The target is a VanZ-like domain-containing protein from Sphingomonadaceae. Its binding site is mostly helical, a long stretch of leucines, isoleucines and other nonpolar side chains with polar residues among them and a pair of arginines in a loop.

Target sequence: MAPIIPYHLDIPREYHRLILWISDKTGLADNLLHIHSGLAIFVLTRLITRRPYSSFIPFLCVILAETCNEILDYLAYGWRPTDTYFDIANTLFWPLMISLAERVKPVSKRNNI

The starting design is an 84-residue minibinder: SALAELLAAQLKETIKNAIEIRALQAKIAASGGKDTEELEEKLRKLQRAYKVQQVITGILLVLVVATAINDFDDSAEKKKHHNN

Folding the sequences together gives this model.
Amino acid sequence: MAPIIPYHLDIPREYHRLILWISDKTGLADNLLHIHSGLAIFVLTRLITRRPYSSFIPFLCVILAETCNEILDYLAYGWRPTDTYFDIANTLFWPLMISLAERVKPVSKRNNI
Amino acid sequence: SALAELLAAQLKETIKNAIEIRALQAKIAASGGKDTEELEEKLRKLQRAYKVQQVITGILLVLVVATAINDFDDSAEKKKHHNN
């Protein structure tokens, strides 16, 4: 069943209004945005793929999202290496740590005991 | 797929806004700082909106990849059961 989109809504204009409203309400520091976005993607990917964090698949998806973000930053602002390093560190640190912790103390099925 | 089409549309809009950010920065620089208050306010609003667009684009990209992985796994399970 396809979703119903009302004809009286101007979807592109309503989308732009939503983007502006979110940007106005989120006064988050850039560091906090990267940390939360990285973890949100990490959890979302775990739920959708059903791959455990110990497989590093959710972590690789966070890397993919961070790479996309840095390409888009380059397009808008050019090369800013200090900002890029902090963005990468903030986005990837805790997903990496969680994946490593799951690797050390596995809770999923393994062939070895 | 519908999700991949949504990603393509979102990415196109995000890149369009990146180009607009560069154009507005160039216009402010060309003014030499004179009477630029309106342009600088517009730039700040666009930059904030762009950051949200970047997050949405990243989420859509991951959703496309994650659902592709999940769909591949479901197909492999069905083939495994069918062959046995």

The binder's second helix supplies most of the interface, while its first meets the target mainly around Leu72 to Tyr77. None of these binders has been made or assayed, so all structures and binding effects are predictions.

## Candidate 1

Problem: What does Val62Ala, a smaller side chain in the second helix, do?

Solution: Predicted affinity rises. Valine touches target Ile41 and Cys61, whereas alanine keeps only Ile41. Binder Ala66 gains target Thr45, though binder Lys51 loses its salt bridge to target Asp30. Less bulk may let the helix settle more comfortably. Val62Ala is carried forward.

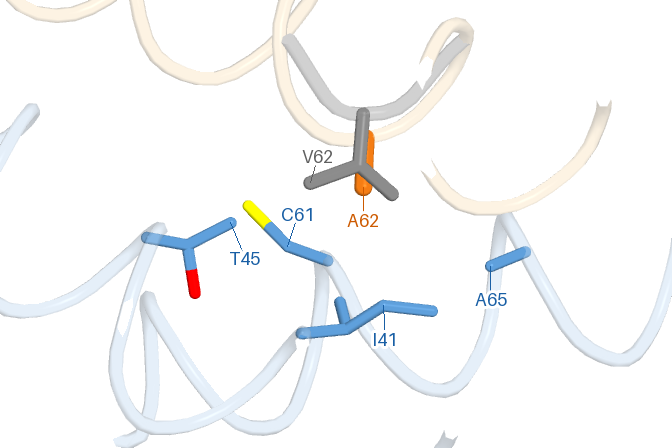
Val62Ala, with the old side chain gray, the new one orange, and target Ile41, Thr45, Cys61 and Ala65 blue. Throughout, dashed lines are the polar contacts of just the one model drawn; the discussion ignores those that don't recur across predictions.

## Candidate 2

Problem: Do the nonpolar replacements Glu13Leu and Gln47Ile, one in each helix, matter?

Solution: The pair is predicted to be harmless, without benefit, and is not kept. Position 13 has no stable partner either way, and isoleucine rests against target Tyr77 as glutamine does.

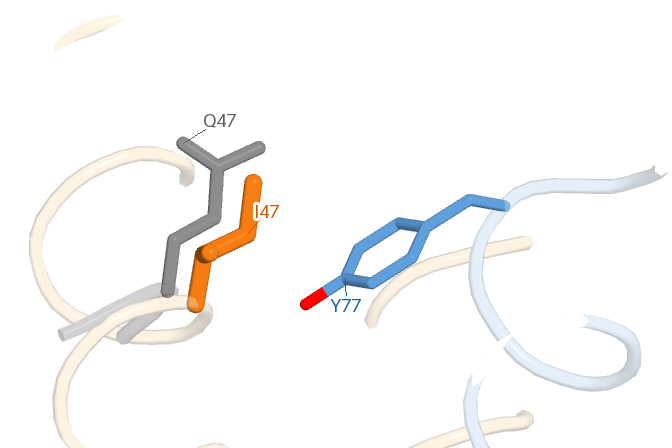
Gln47Ile beside target Tyr77.

## Candidate 3

Problem: How does Arg22Leu in the first helix fare with Val55Met in the second?

Solution: Predicted affinity falls, so both are dropped. Leucine retains target Ala76 but cannot make arginine's hydrogen bonds to the backbone of target Tyr74 and Leu75. Methionine keeps target Leu33 and adds His34. The lost bonds are a plausible cause, though neither mutation is tested alone.

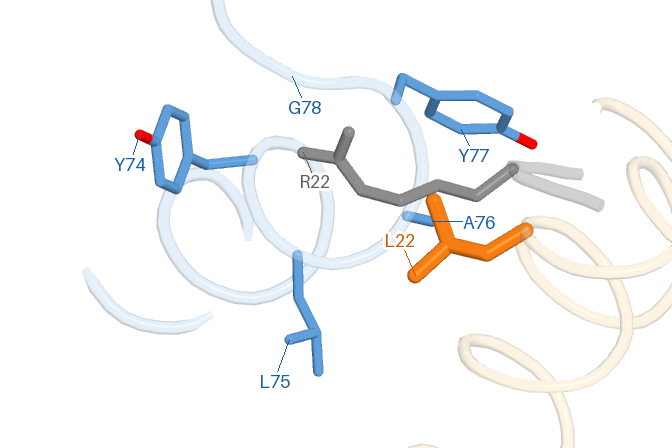
Arg22Leu with target Tyr74, Leu75 and Ala76.

## Candidate 4

Problem: What follows from Ala49Ile and Asn70Arg, far apart along the second helix?

Solution: Together they are predicted to be helpful. Both original residues only graze the target. Isoleucine now lies against target His16, and arginine against target Ile48 and Arg50. The added packing may outweigh repulsion between the two arginines, but the credit cannot be divided. Both join Val62Ala in the best design so far.

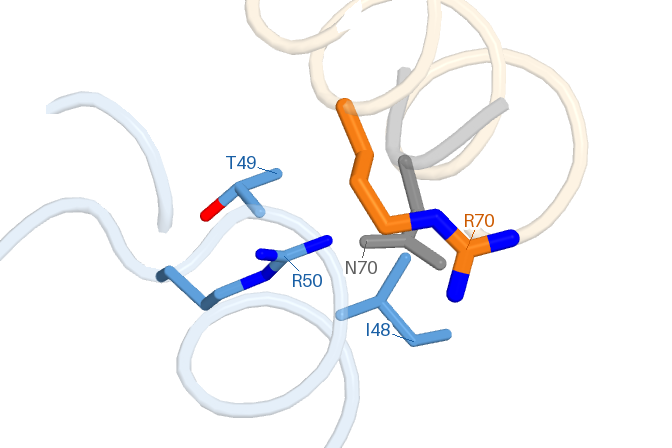
Asn70Arg near target Ile48, Thr49 and Arg50.

## Candidate 5

Problem: How does the second helix respond to Ile49Lys with Ala66Val?

Solution: Predicted affinity falls sharply, and the pair is discarded. Lysine loses target His16 and finds no lasting replacement. Valine adds target Thr49 to Thr45 and Ile48, but binder Val52 and Leu63 lose target Ile19 and Leu44, respectively. Lost packing at 49, crowding at 66, or both could be responsible.

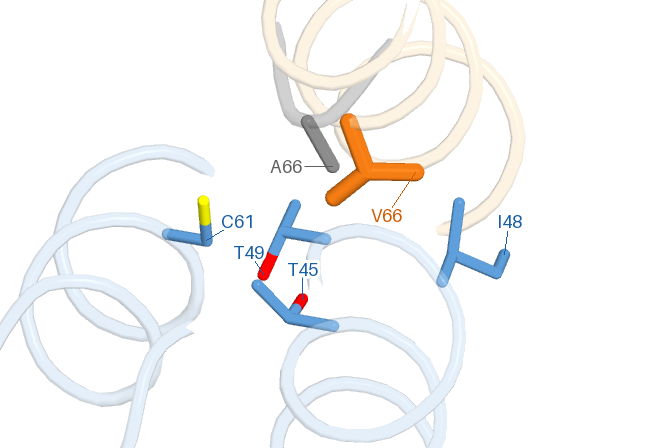
Ala66Val among target Thr45, Ile48, Thr49 and Cys61.

## Candidate 6

Problem: What is the effect of Gln25Met in the first helix?

Solution: Predicted affinity holds steady. Glutamine skims target Ala76 and Tyr77, while methionine makes fuller contact with Tyr77. That contact apparently adds little, and glutamine stays.

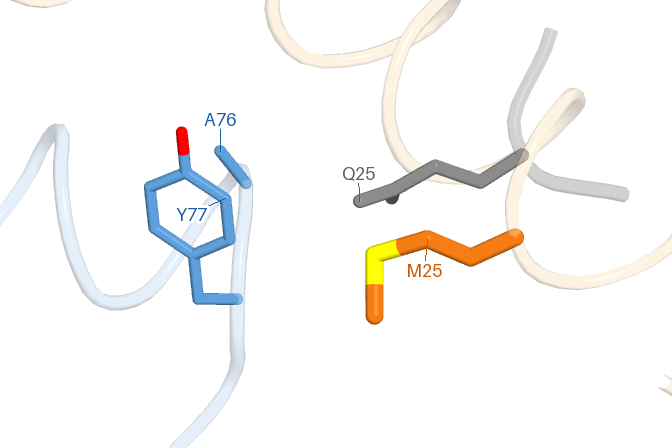
Gln25Met beside target Ala76 and Tyr77.

## Candidate 7

Problem: Tyr50Trp enlarges an aromatic ring in the second helix. What happens?

Solution: The mutation is predicted to be harmful. Tryptophan still touches target Leu72, Ala76 and Tyr77, trading a hydrogen bond to Leu72's backbone for one to target Asp73. Binder Arg22, Ile49 and Lys51 each lose a contact while other contacts form, suggesting that the larger ring unsettles the fit. Tyrosine remains.

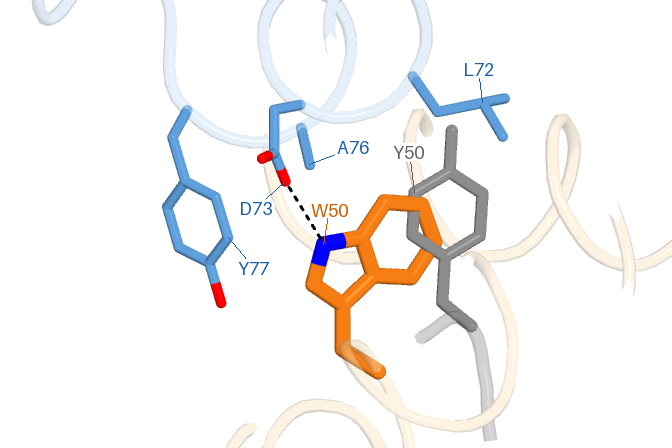
Tyr50Trp with target Leu72, Asp73, Ala76 and Tyr77.

## Candidate 8

Problem: Where do Lys45Ala and Leu63Met, both in the second helix, leave the design?

Solution: Predicted affinity is about the same, and neither is adopted. Alanine gives up a faint touch on target Leu20. Methionine keeps target Leu44 and reaches Ile48. The effects may be small or may cancel.

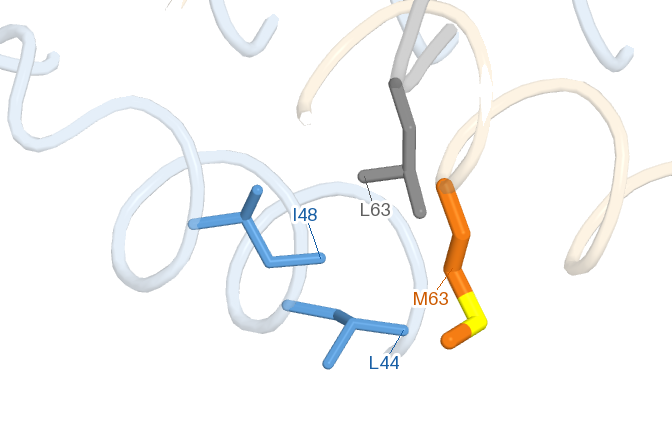
Leu63Met beside target Leu44 and Ile48.

## Candidate 9

Problem: What if Tyr50Met removes the ring altogether?

Solution: This is predicted to be harmless. Methionine still touches target Leu72 but loses the backbone hydrogen bond, along with target Ala76 and Tyr77. New contacts, including binder Leu11 with target Leu72, may compensate. The bond thus looks dispensable, making bulk the likelier trouble with tryptophan. The best design so far keeps tyrosine.

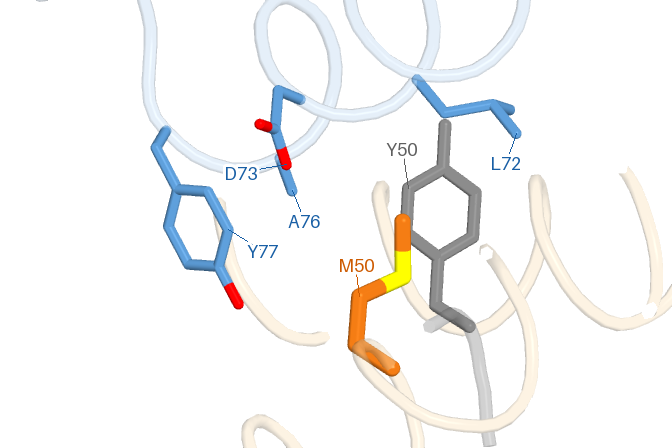
Tyr50Met with target Leu72, Asp73, Ala76 and Tyr77.

## Candidate 10

Problem: How does Lys45Met, which removes a charge from the second helix, fare?

Solution: Predicted affinity hardly moves, so lysine stays. Methionine settles against target Leu20, which lysine only brushes, and binder Glu13 and Val52 gain target Tyr15 and Ser23, respectively. The contacts do not explain the lack of benefit.

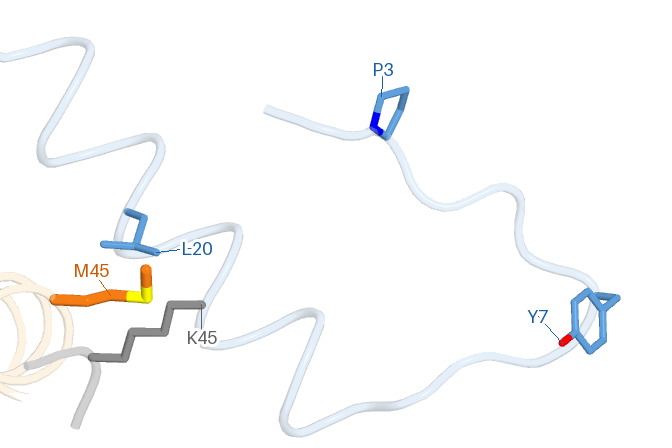
Lys45Met near target Pro3, Tyr7 and Leu20.

## Candidate 11

Problem: Gly58Ile adds a side chain where the second helix has none. With what result?

Solution: No clear change in affinity is predicted. Glycine scarcely reaches target Ile41 and Ala65, whereas isoleucine meets both, plus Cys68 and Asn69. However, binder Ile49 loses target His16, and binder Lys51 loses its hydrogen bond to target His34, perhaps offsetting the gain. Glycine is retained.

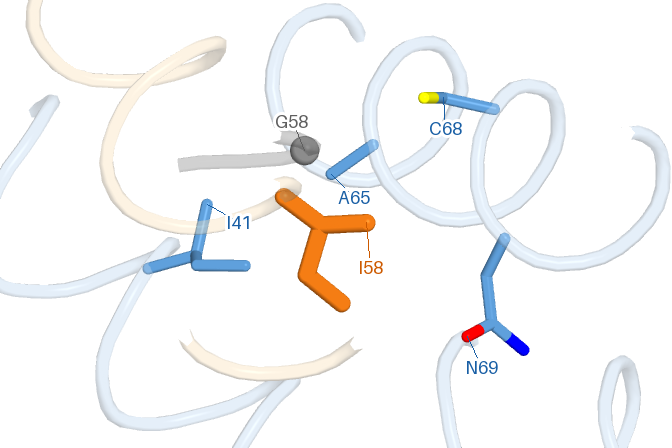
Gly58Ile among target Ile41, Ala65, Cys68 and Asn69.

## Candidate 12

Problem: What comes of Ala18Val in the first helix and Arg70Phe in the second?

Solution: The combination is predicted to be harmful and is set aside. Valine keeps target Leu75 and Ala76. Phenylalanine removes the like charge beside target Arg50 but loses target Ile48. Binder Gln54 also loses a hydrogen bond to target Asn69 and contact with Leu72. These losses may matter, but neither mutation can be singled out.

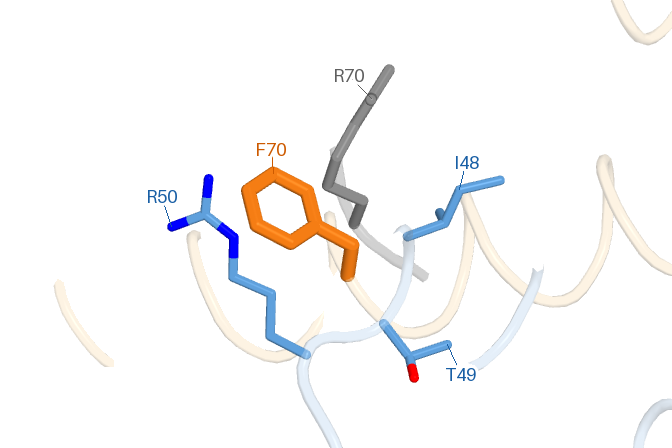
Arg70Phe near target Ile48, Thr49 and Arg50.

## Candidate 13

Problem: Does Gln25Ile, a branched replacement in the first helix, make a difference?

Solution: Predicted affinity stays level, and the mutation is not kept. Like methionine, isoleucine turns a glancing touch on target Tyr77 into packing, again suggesting that this contact is worth little.

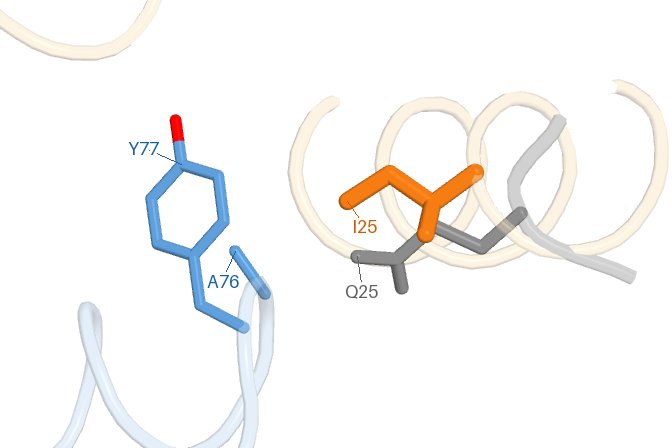
Gln25Ile beside target Ala76 and Tyr77.

## Candidate 14

Problem: What does trimming a carbon with Ile49Val do in the second helix?

Solution: It is predicted to be harmless. Valine keeps target His16 and also meets Ile19 and Leu20, so either branched nonpolar residue seems to suit this patch. Isoleucine stays in place.

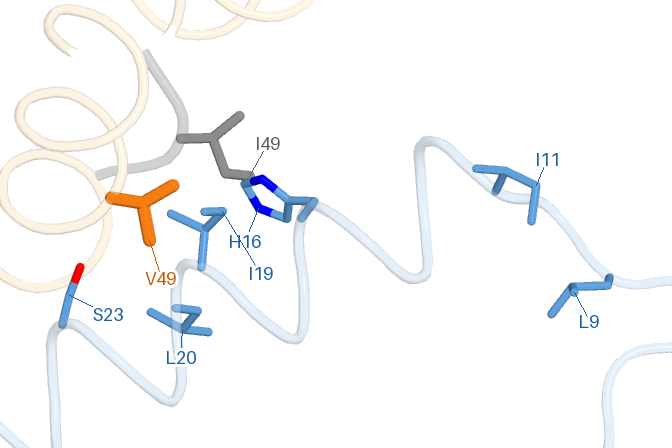
Ile49Val with target His16, Ile19, Leu20 and Ser23.

## Candidate 15

Problem: Ala18Glu adds a charge to the first helix, and Glu38Ile removes one from the second. What is the net effect?

Solution: Predicted affinity is essentially unchanged, and neither is carried forward. Glutamate touches target Leu75 and Ala76 as alanine does, while position 38 has no consistent contact. Binder Arg22 and Gln54 each lose a hydrogen bond, to target Tyr74 and Asp73 respectively, so not every such bond appears essential.

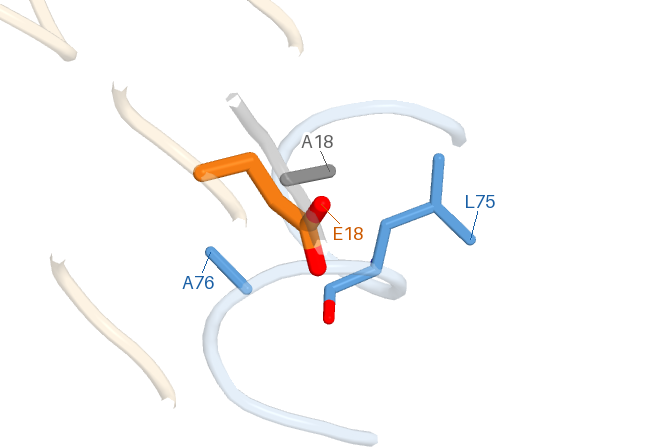
Ala18Glu beside target Leu75 and Ala76.

## Candidate 16

Problem: How does Phe72His, a more polar ring in the second helix, compare?

Solution: The swap is predicted to be harmless, probably because neither ring engages the target steadily. Phenylalanine remains.

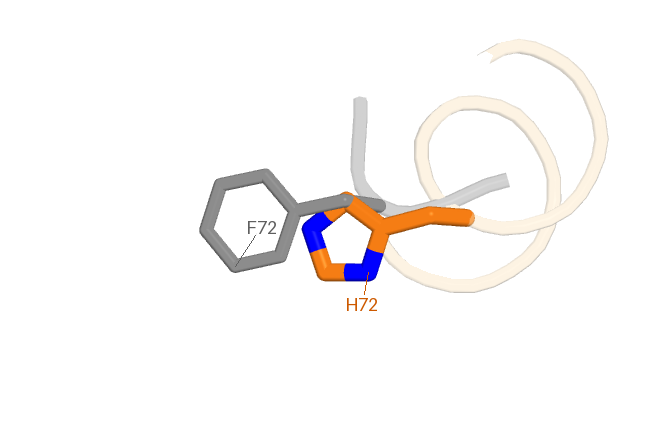
Phe72His, with no target residue near enough to draw.

## Candidate 17

Problem: What happens when Ala66Lys lengthens a side chain in the second helix?

Solution: Predicted affinity falls steeply, so alanine is kept. Lysine retains target Thr45 but exchanges Ile48 for Thr49 and Cys61. Binder Ile69 loses target Thr49, and the distant salt bridge from binder Arg48 to target Asp24 breaks. A long, charged chain probably fits poorly among these uncharged residues and shifts the helix.

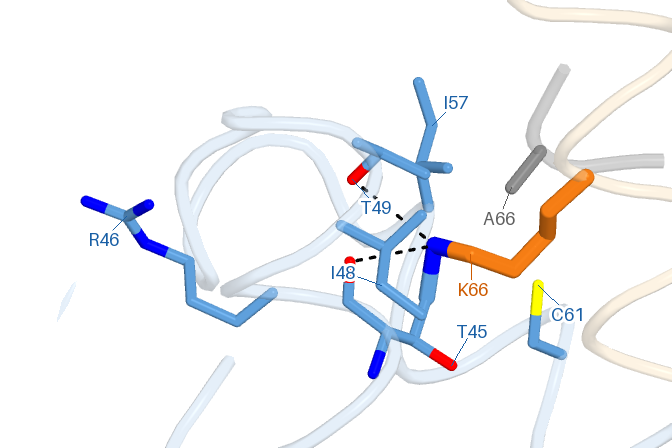
Ala66Lys among target Thr45, Ile48, Thr49 and Cys61.

## Candidate 18

Problem: What do Glu38Tyr and Asp74Tyr, toward opposite ends of the second helix, change?

Solution: Predicted affinity matches that of the best design so far, which stands. Neither tyrosine finds a stable partner. The salt bridge from binder Asp74 to target Arg50 disappears, apparently at little cost.

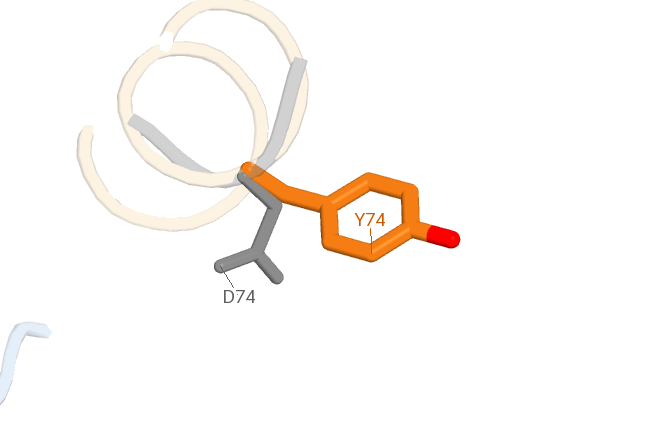
Asp74Tyr, with the old binder overlaid on the new pose and no target residue near enough to draw.

## What the predictions favor

The best design overall is candidate 4, carrying Ala49Ile, Val62Ala and Asn70Arg, with predicted binding far better than at the start.

Its sequence: SALAELLAAQLKETIKNAIEIRALQAKIAASGGKDTEELEEKLRKLQRIYKVQQVITGILLALVVATAIRDFDDSAEKKKHHNN

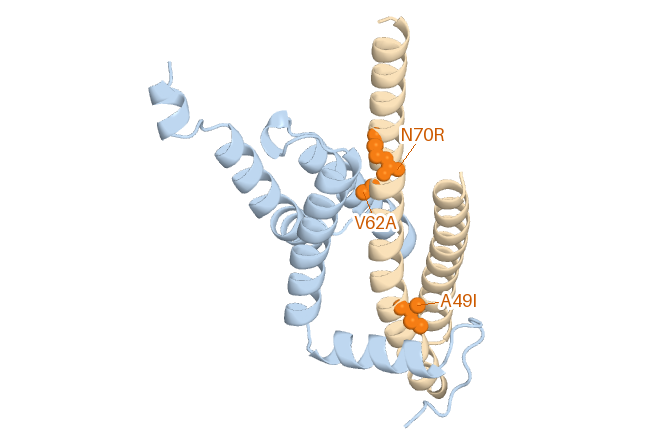
The final complex, with the target pale blue, the binder pale orange, and the Ala49Ile, Val62Ala and Asn70Arg side chains as orange spheres.

The predictions favor a long, largely nonpolar helical face. Binder Val52, Val55, Ile59, Leu61, Leu63 and Val65 cover the target's hydrophobic side chains, while binder Tyr50, Gln54 and the first helix gather around target Leu72 to Tyr77.

Along this face, alanine is favored at binder positions 62 and 66, isoleucine or valine at 49, and tyrosine or methionine at 50. Arginine appears to suit position 22, where it hydrogen bonds to the target backbone, and position 70, where it adds packing, although the evidence for both comes from paired mutations.

The clearest things to avoid are lysine at 66 and tryptophan at 50. The pairs Ile49Lys with Ala66Val, Arg22Leu with Val55Met, and Ala18Val with Arg70Phe are also disfavored, the first strongly. Extra nonpolar contact at binder positions 25, 45 or 58 brings no predicted gain, suggesting that fit along the whole helix matters more than adding contacts.